Engineer: A tyrosine in a proline-rich loop stands out at this site on the E3 ubiquitin-protein ligase MYCBP2-like from Acropora.

The target, possibly a single domain, is: MSQKEFATFVVDSNILNMQEIVNMIKHYSKVLASPLPYLQSPRIGALRRFCRFKDFNGTGSWVYNNGEPDSLILSVDEDISLHGVQHFGCEGCVYTVSMEIKDKTTNLSLVKKSGTYCSEKDSDGMYYGFDVLIDVPVILESGKRYEIRSMISGPQSWFGAKGQTPINFEGLNFTFSRSESPNNCTSETGGQFAVFLFTHSG

The starting minibinder, 86 residues long, is: SRPLTEAEEEVVRIITRAMSRAAATGDPDAGLFEIAKGVVEIFRTFYRAGLSYEETLASIRFLRRAARDSPAYMRDFLAILEGFLQ

Folding the sequences together gives this model.
């Protein structure tokens, strides 16, 4: 693309119709394998949820005042689309969260989601929390390590104990581990991130 | 190697969303349309960050090196972006 075409493309893409852009993508994409396999019939199943913890603690407190994110590394043995992560809260409390999902191999930040959330009793009644839903679900590739990092502001909260790793959920093997980076003590055994909301595309 | 700029970080997230949307369509033409929208959004992101044509190309080449071990969709998308500028 010439420098003149670049200026037109950036400033006034309405002059270039989207079909012309698609044709340019096809021209430059001789090795573009991923979008074409992904463009066949969708294999998106029902939204699934699982909790990684066997136990919950509301008498202690998970505290958010040391400037470190709560972080957890996960991997899964098949491709999934992650829709969100349930965080712990406290009854009647409001939390501000900035959540990031990173590819641990490259350290690239794939998702950033910020919001304010009201903590509610979990549907099973064992603790309080809130779902942080991603605007567009993110594809997590089989066998790759991803880091969930949340900067959380709010009152001290419930937290999980007796975390399970690996955990088999409906034929999918999830592995959790503590982040190598400084973090607010969340680990594979305890802390934040109770429930993972996902669809399985494979 | 240097940390990513704010614009580069946003571009990685735009690619991630565009490819997820494309995969969700299940239709090759609709999927390519989602990718095309991502391309436009990316070049506008670099433009609004004040990058020249040459700086944009250099940034894309940097991202390709940073993403060398990324999944194929990320590597392929970045290769397409470089192709637009060459």
């Amino acid at each position: 693309m010439s420098q003149k075409e670049f200026a037109t493309f950036v400033v006034d893409s309405n002059i270039l119709n989207m079909q012309e852009i698609v044709n340019m993508i096809k021209h430059y994409s001789k090795v573009l394998a991923s979008p074409l396999p992904y463009l066949q019939s969708p294999r998106i199943g029902a939204l699934r949820r699982f909790c990684r913890f066997k136990d919950f603690n509301g008498t202690g407190s998970w505290v958010y005042n040391n400037g470190e994110p709560d972080s957890l590394i996960l991997s899964v043995d098949e491709d999934i689309s992650l829709h969100g992560v349930q965080h712990f809260g406290c009854e009647g409390c409001v939390y501000t969260v900035s959540m990031e999902i990173k590819d641990k191999t490259t350290n690239l930040s794939l998702v950033k989601k910020s919001g304010t959330y009201c903590s509610e009793k979990d549907s099973d009644g064992m603790y309080y929390g809130f779902d942080v839903l991603i605007d567009v679900p993110v594809i997590l590739e089989s066998g790759k390590r991803y880091e969930i990092r949340s900067m959380i502001s709010g009152p001290q909260s419930w937290f999980g104990a007796k975390g399970q790793t690996p955990i088999n959920f409906e034929g999918l093997n999830f592995t959790f581990s503590r982040s190598e980076s400084p973090n607010n003590c969340t680990s594979e055994t305890g802390g934040q991130f109770a429930v993972f909301l996902f669809t399985h595309s494979g | 190697s240097r940390p990513l700029t704010e614009a580069e970080e946003e571009v990685v997230r735009i690619i991630t969303r565009a490819m997820s949307r494309a995969a969700a369509t299940g239709d090759p033409d609709a999927g390519l349309f989602e990718i095309a929208k991502g391309v436009v959004e990316i070049f506008r992101t670099f433009y609004r960050a004040g990058l020249s044509y040459e700086e944009t190309l250099a940034s894309i080449r940097f991202l390709r090196r940073a993403a060398r071990d990324s999944p194929a969709y990320m590597r392929d998308f970045l290769a397409i972006l470089e192709g637009f500028l060459q």

Analyst: Every structure and effect we discuss is a computed prediction, with no experiment to confirm it. Each mutant is made from the best design so far, the template, and compared with it.

Engineer: What do R13L, P28L and V39Y do? In binder helix 1, Arg13 hydrogen-bonds to target Ser109 and lies along Leu110, Val111 and Lys112. In helix 2, Pro28 touches target Leu39, and Val39 touches target Phe9.

Analyst: Predicted affinity decreases sharply, and no reliable binding arrangement emerges. Leucine cannot make the arginine's hydrogen bond, and tyrosine may crowd target Phe9, but the effects can't be separated.

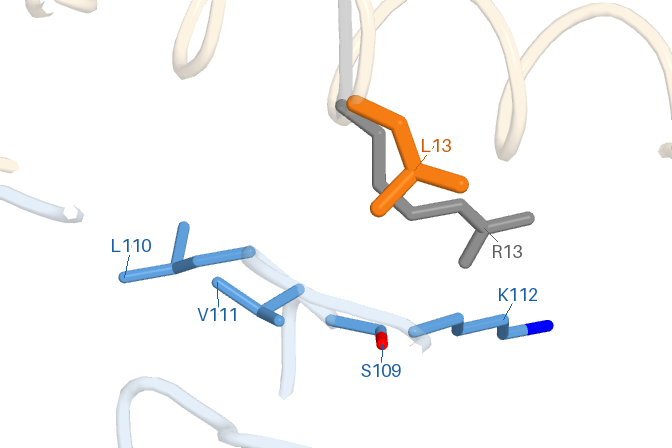
R13L beside target Ser109 to Lys112, with the old side chain gray, the new one orange and target residues blue. Only one of the repeated predictions is pictured each time, with dashes for its possible hydrogen bonds; some don't hold up in repeat predictions, and the text doesn't count them.

Engineer: And T16V, A58E and D76W? Binder Thr16 meets target Leu110 and Val138, Ala58 in helix 3 has no steady partner, and Asp76 in helix 4 touches target Leu32.

Analyst: That is a large predicted gain, and all three enter the template. Val16 keeps the threonine's partners, Glu58 stays off the interface, and Trp76 rests against target Ile25, Leu36 and Pro37. Binder Pro28 and Leu32 also gain backbone hydrogen bonds to target Tyr38. Nonpolar side chains at 16 and 76 probably suit these greasy patches better.

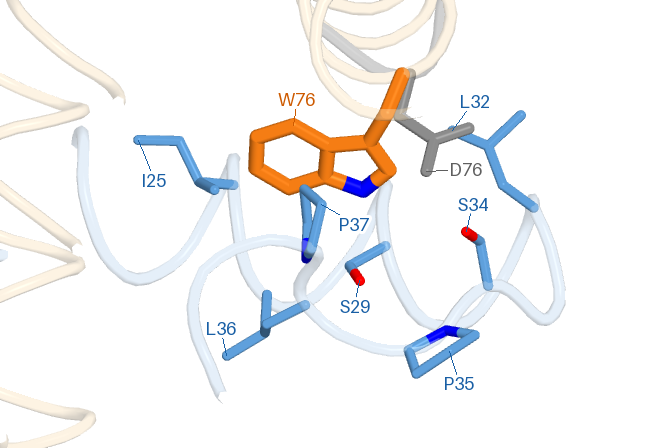
D76W among target Ile25, Leu32, Leu36 and Pro37.

Engineer: What about R13Q, S20M and F84I? Besides Arg13's contacts, these involve binder Ser20, which hydrogen-bonds to the backbone of target Pro137, and binder Phe84, which sits against target Met1, Ile21, Met24 and Ile25.

Analyst: Predicted binding is greatly reduced, and the binder's placement becomes uncertain. Glutamine may lack arginine's reach, and isoleucine may underfill the space around Phe84, though any of the three could contribute.

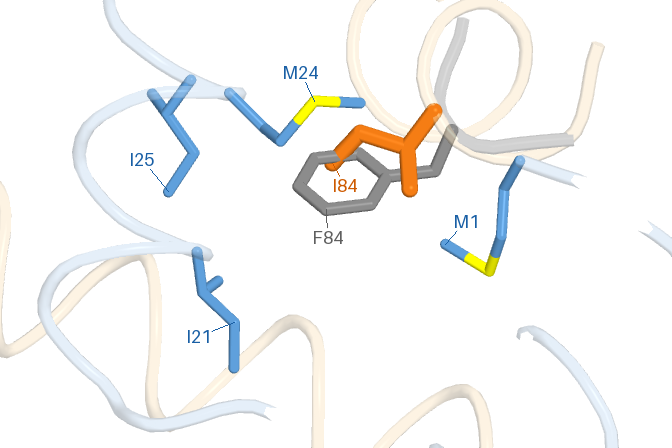
F84I laid onto the template's pose, with target Met1, Ile21, Met24 and Ile25.

Engineer: Take L32M, F33D and E54Y. Binder Leu32 contacts target Val22, Ile25, Lys26, Leu36 and Tyr38. Binder Phe33 leans on target Met18, and Glu54 in helix 3 grazes target Gln3.

Analyst: This mutant is expected to be a weaker binder. Met32 keeps the packing but loses the backbone bond to target Tyr38, Asp33 only brushes target Met18 and Val22, and Tyr54 finds no steady partner. Losing the nonpolar cover over Met18 is one plausible cost.

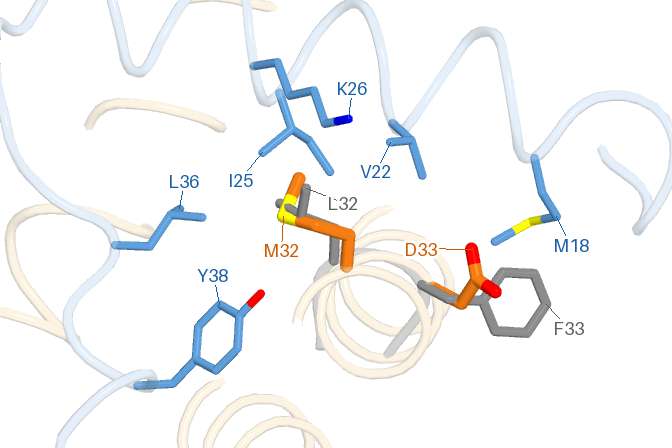
L32M and F33D near target Met18, Val22, Ile25 and Tyr38.

Engineer: How does A23E fare? Binder Ala23, in helix 1, lightly touches target Tyr38, Pro42, Arg43 and Ile139.

Analyst: It is predicted to be very harmful, leaving no dependable pose. Even with target Arg43 nearby, a carboxylate may be costly to bury among the other, largely nonpolar neighbours.

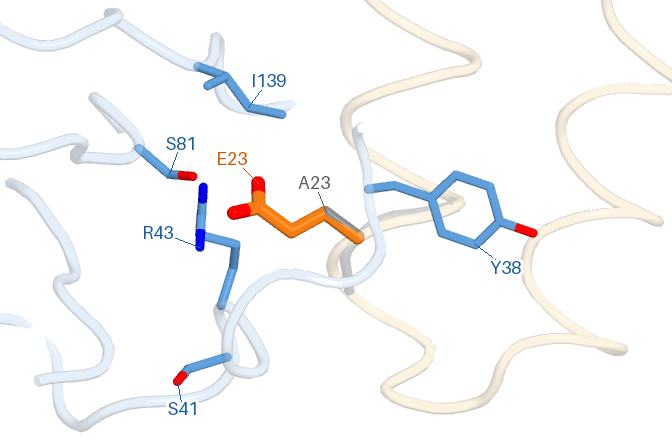
A23E laid onto the template's pose, with target Tyr38, Arg43 and Ile139.

Engineer: And S20Y with A23H? That replaces the serine bonded to target Pro137 and the same lightly engaged alanine.

Analyst: Predicted affinity increases, and both changes are kept. Tyr20 lies against target Ser81, Val136 and Pro137, while His23 hydrogen-bonds to target Ser41 and touches Ile44 and Ile139. The two rings, about a helical turn apart, seem to fill space the small residues leave empty.

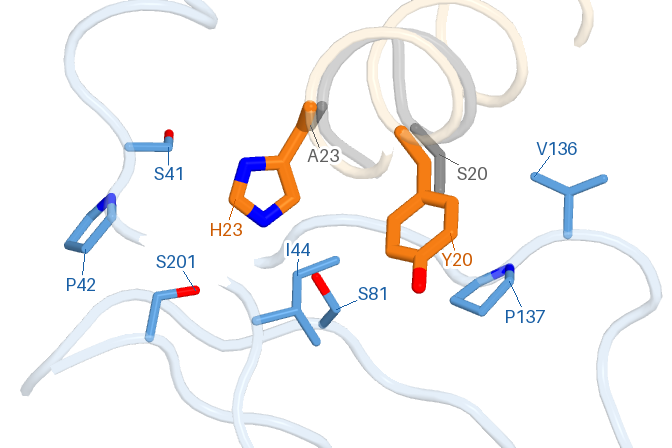
S20Y and A23H with target Ser41, Ile44, Ser81, Val136 and Pro137.

Engineer: What does I35L do? Binder Ile35, in helix 2, sits against target Ile25 and Tyr38.

Analyst: Predicted binding is improved, so Leu35 joins the template. It only skims target Ile25 and Leu39, so its own contacts don't explain the result. Elsewhere, binder His23 gains target Tyr38 and a hydrogen bond to Ser201, and binder Leu32 gains target Leu39, while binder Pro28 lets go of that loop. Moving the side chain's branch point may let its neighbours settle differently.

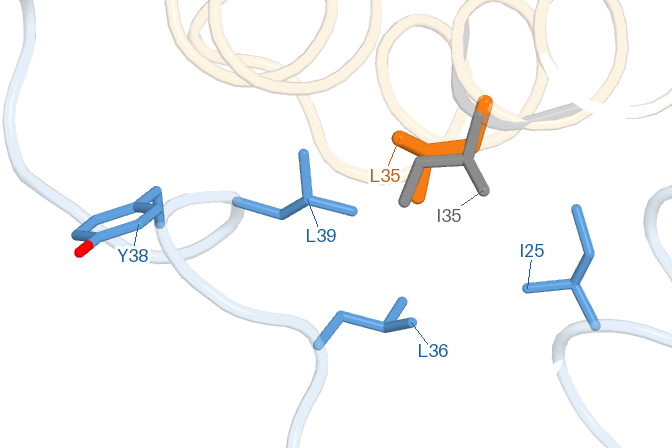
I35L beside target Ile25, Leu36, Tyr38 and Leu39.

Engineer: Consider L35I, A72P and W76D. Binder Leu35 has those light contacts, Ala72 makes a backbone hydrogen bond to target Glu141, and Trp76 covers target Ile25, Leu36 and Pro37.

Analyst: They bring a large predicted loss. Ile35 meets target Ile25 and Leu39 more closely, but Pro72 loses the hydrogen bond and Asp76 touches only target Leu32. Proline has no backbone NH to donate and aspartate cannot cover a nonpolar patch, so both may contribute.

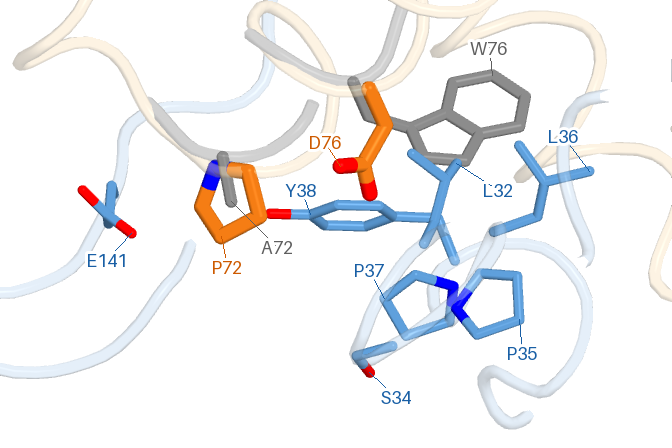
W76D and A72P with target Leu32, Leu36, Pro37 and Glu141.

Engineer: What about E9Q and H23N? Binder Glu9 just reaches target Ser109. His23 now touches target Tyr38, Ile44 and Ile139, and hydrogen-bonds to Ser201 and the Tyr38 backbone.

Analyst: Predicted affinity decreases steeply. Gln9 stays marginal, while Asn23 touches target Tyr38 and Ser41 but loses both isoleucines and the hydrogen bonds. That points to the missing ring, although the change isn't isolated.

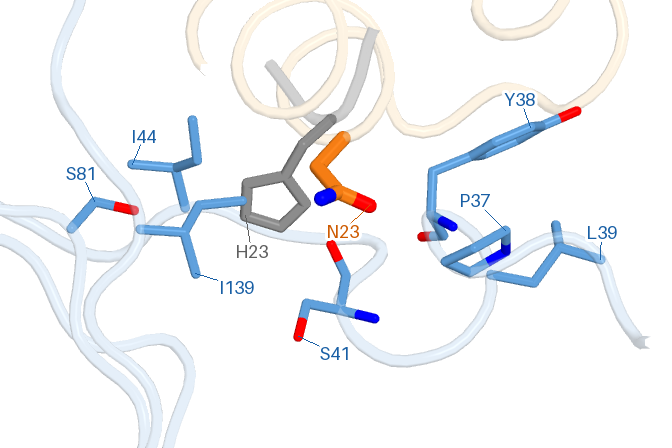
H23N among target Tyr38, Ser41, Ile44 and Ile139.

Engineer: And V12L, Y20E and L32R? Binder Val12 touches target Leu108. Tyr20 now spans target Ile44, Ser81, Val136, Pro137 and Ile139, and binder Leu32 meets target Val22, Lys26, Leu36 and Leu39.

Analyst: This is expected to be a much weaker binder, with no trustworthy placement. Two charges land on mostly nonpolar surfaces, which is probably costly, and the arginine may also repel target Lys26.

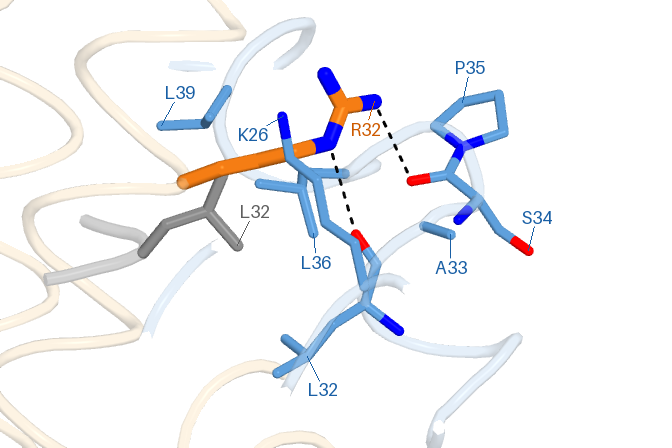
L32R near target Lys26, Leu36 and Leu39.

Engineer: How about R21I? Binder Arg21, in helix 1, rests on target Val136.

Analyst: Predicted binding is essentially unchanged, and the template keeps arginine. Ile21 touches the same valine, suggesting that this contact needs only some hydrocarbon and no charge.

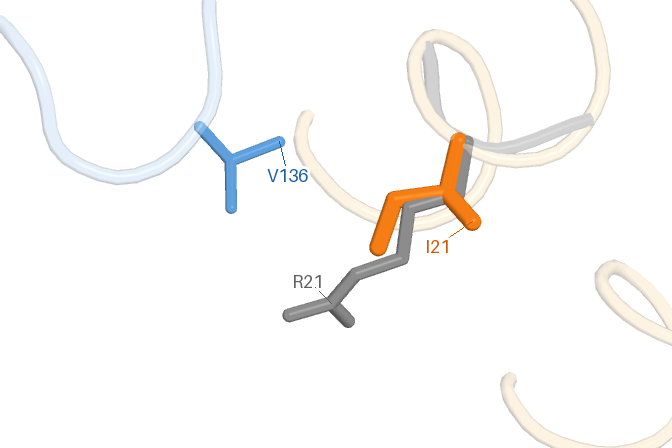
R21I beside target Val136.

Engineer: What happens with Y20N and Y47I? Binder Tyr20 covers the patch around target Pro137, and Tyr47 in helix 2 lies on target Val10 and Val11.

Analyst: The pair is predicted to be very harmful, and the binder no longer docks convincingly. Smaller side chains presumably give up packing at two separate patches, in unknown shares.

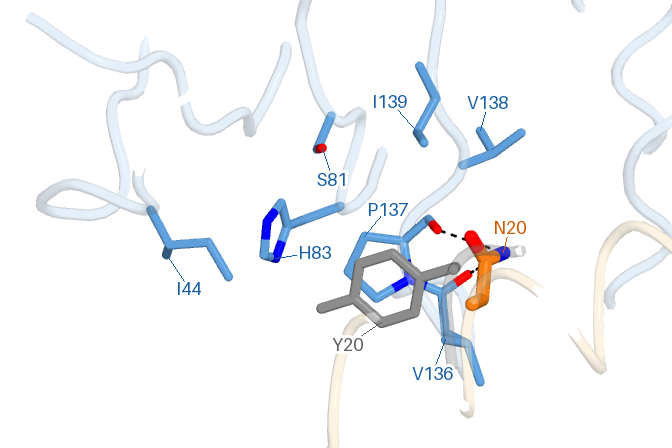
Y20N with target Ile44, Ser81, Val136, Pro137 and Ile139.

Engineer: And W76D alone, replacing the ring that meets target Ile25, Leu36 and Pro37?

Analyst: Predicted affinity decreases. Asp76 touches target Leu32 and Leu36 but misses Ile25 and Pro37. Binder Met19 also loses target Pro37, and His23 trades its bond with target Ser201 for one with Ser41. This isolates a contribution from tryptophan, which may steady the target's loop. The predicted loss is smaller than with L35I and A72P added, so that pair appears to carry its own cost.

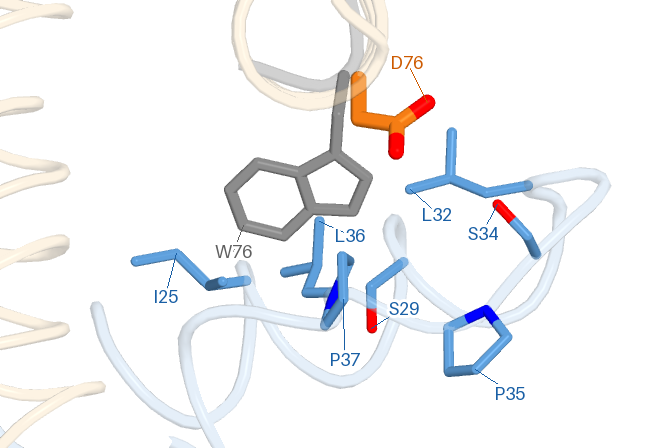
W76D among target Ile25, Leu32, Leu36 and Pro37.

Engineer: Take F33W, K37E and E54Y. Binder Phe33 and Lys37 both contact target Met18, and Glu54 sits at the fringe, by target Gln3.

Analyst: Predicted binding is strongly reduced. Trp33 and Glu37 still touch Met18, and Tyr54 has no lasting contact, so the local contacts don't explain it. Binder His23 loses its packing with target Tyr38 and its bond to Ser201, which may reflect a shift across the interface.

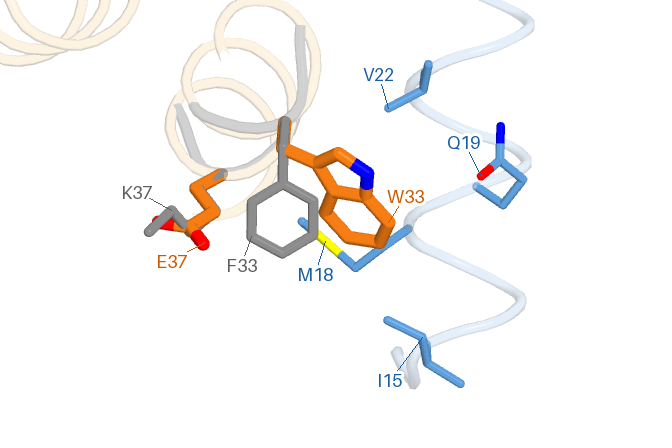
F33W and K37E near target Ile15, Met18, Gln19 and Val22.

Engineer: What of Y20N with H23A? Both binder rings touch target Ile44 and Ile139, with Tyr20 extending to target Pro137 and His23 to target Tyr38.

Analyst: The result is a large predicted loss, without a credible bound pose. An earlier template docks with Ser20 and Ala23, so missing rings may not be the whole story. Asparagine could be a particularly poor fit at 20.

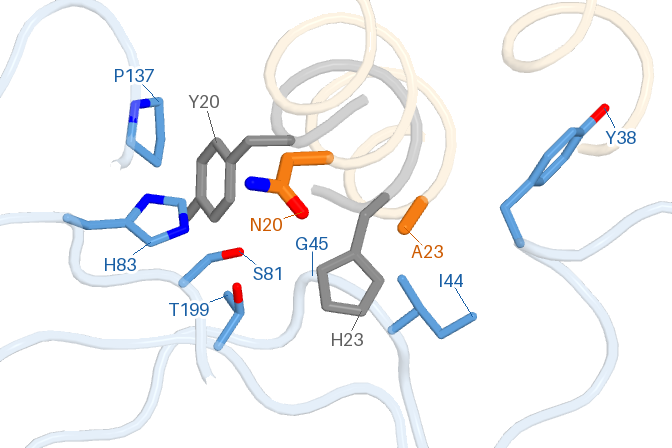
Y20N and H23A with target Tyr38, Ile44, Ser81 and Pro137.

Engineer: And R13V? Binder Arg13 still bonds to target Ser109 and runs along Leu110, Val111 and Lys112, close to that lysine's positive charge.

Analyst: Predicted affinity decreases greatly. Val13 hardly reaches target Ser109 and Leu110, and a new salt bridge from binder Glu9 to target Lys112 doesn't compensate. Arginine's length and hydrogen bond probably outweigh the repulsion, which also fits the mutants carrying leucine or glutamine here.

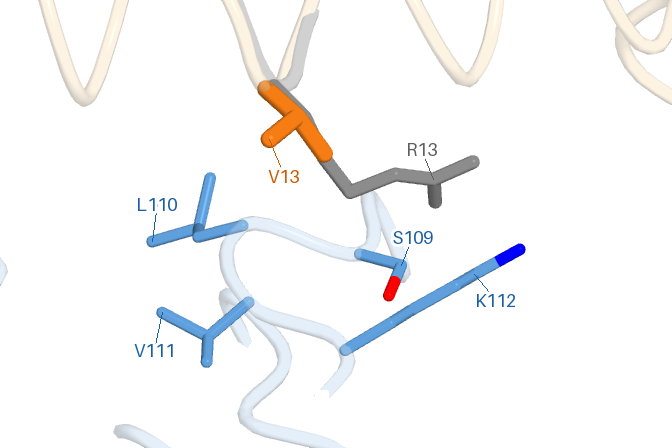
R13V beside target Ser109, Leu110, Val111 and Lys112.

Engineer: Which design comes out best overall?

Analyst: The one carrying T16V, S20Y, A23H, I35L, A58E and D76W. It is expected to be a much stronger binder than the start, and its interface is predicted with confidence.

Its sequence is: SRPLTEAEEEVVRIIVRAMYRAHATGDPDAGLFELAKGVVEIFRTFYRAGLSYEETLESIRFLRRAARDSPAYMRWFLAILEGFLQ

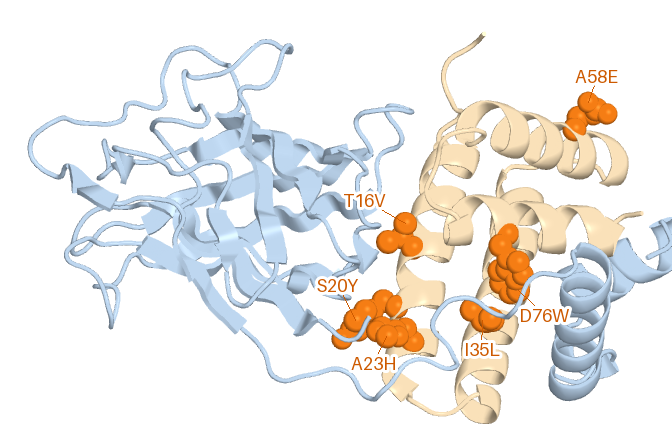
The final complex, with the target pale blue, the binder pale orange and side chains that differ from the start as orange spheres.

Engineer: So what does this target want from a binder?

Analyst: The predictions favor broad nonpolar coverage with a few well-placed hydrogen bonds. Single changes support arginine at binder position 13, along target Ser109 to Lys112, tryptophan at 76, over target Ile25, Leu36 and Pro37, and leucine over isoleucine at 35. Tyrosine at 20 and histidine at 23 are favored as a pair, around target Ile44 and Ile139. Val16 suits its nonpolar neighbours but is never tested alone, and position 21 accepts arginine or isoleucine.

Binder Leu32, Phe33, Tyr47 and Phe84 cover the target's helices and look worth keeping, though that evidence comes from combined changes. The predictions disfavor acidic residues at 23 and 76 and shorter side chains at 13. Less certainly, they also disfavor asparagine at 20 or 23, new charges at 20, 32 or 33, and proline at 72.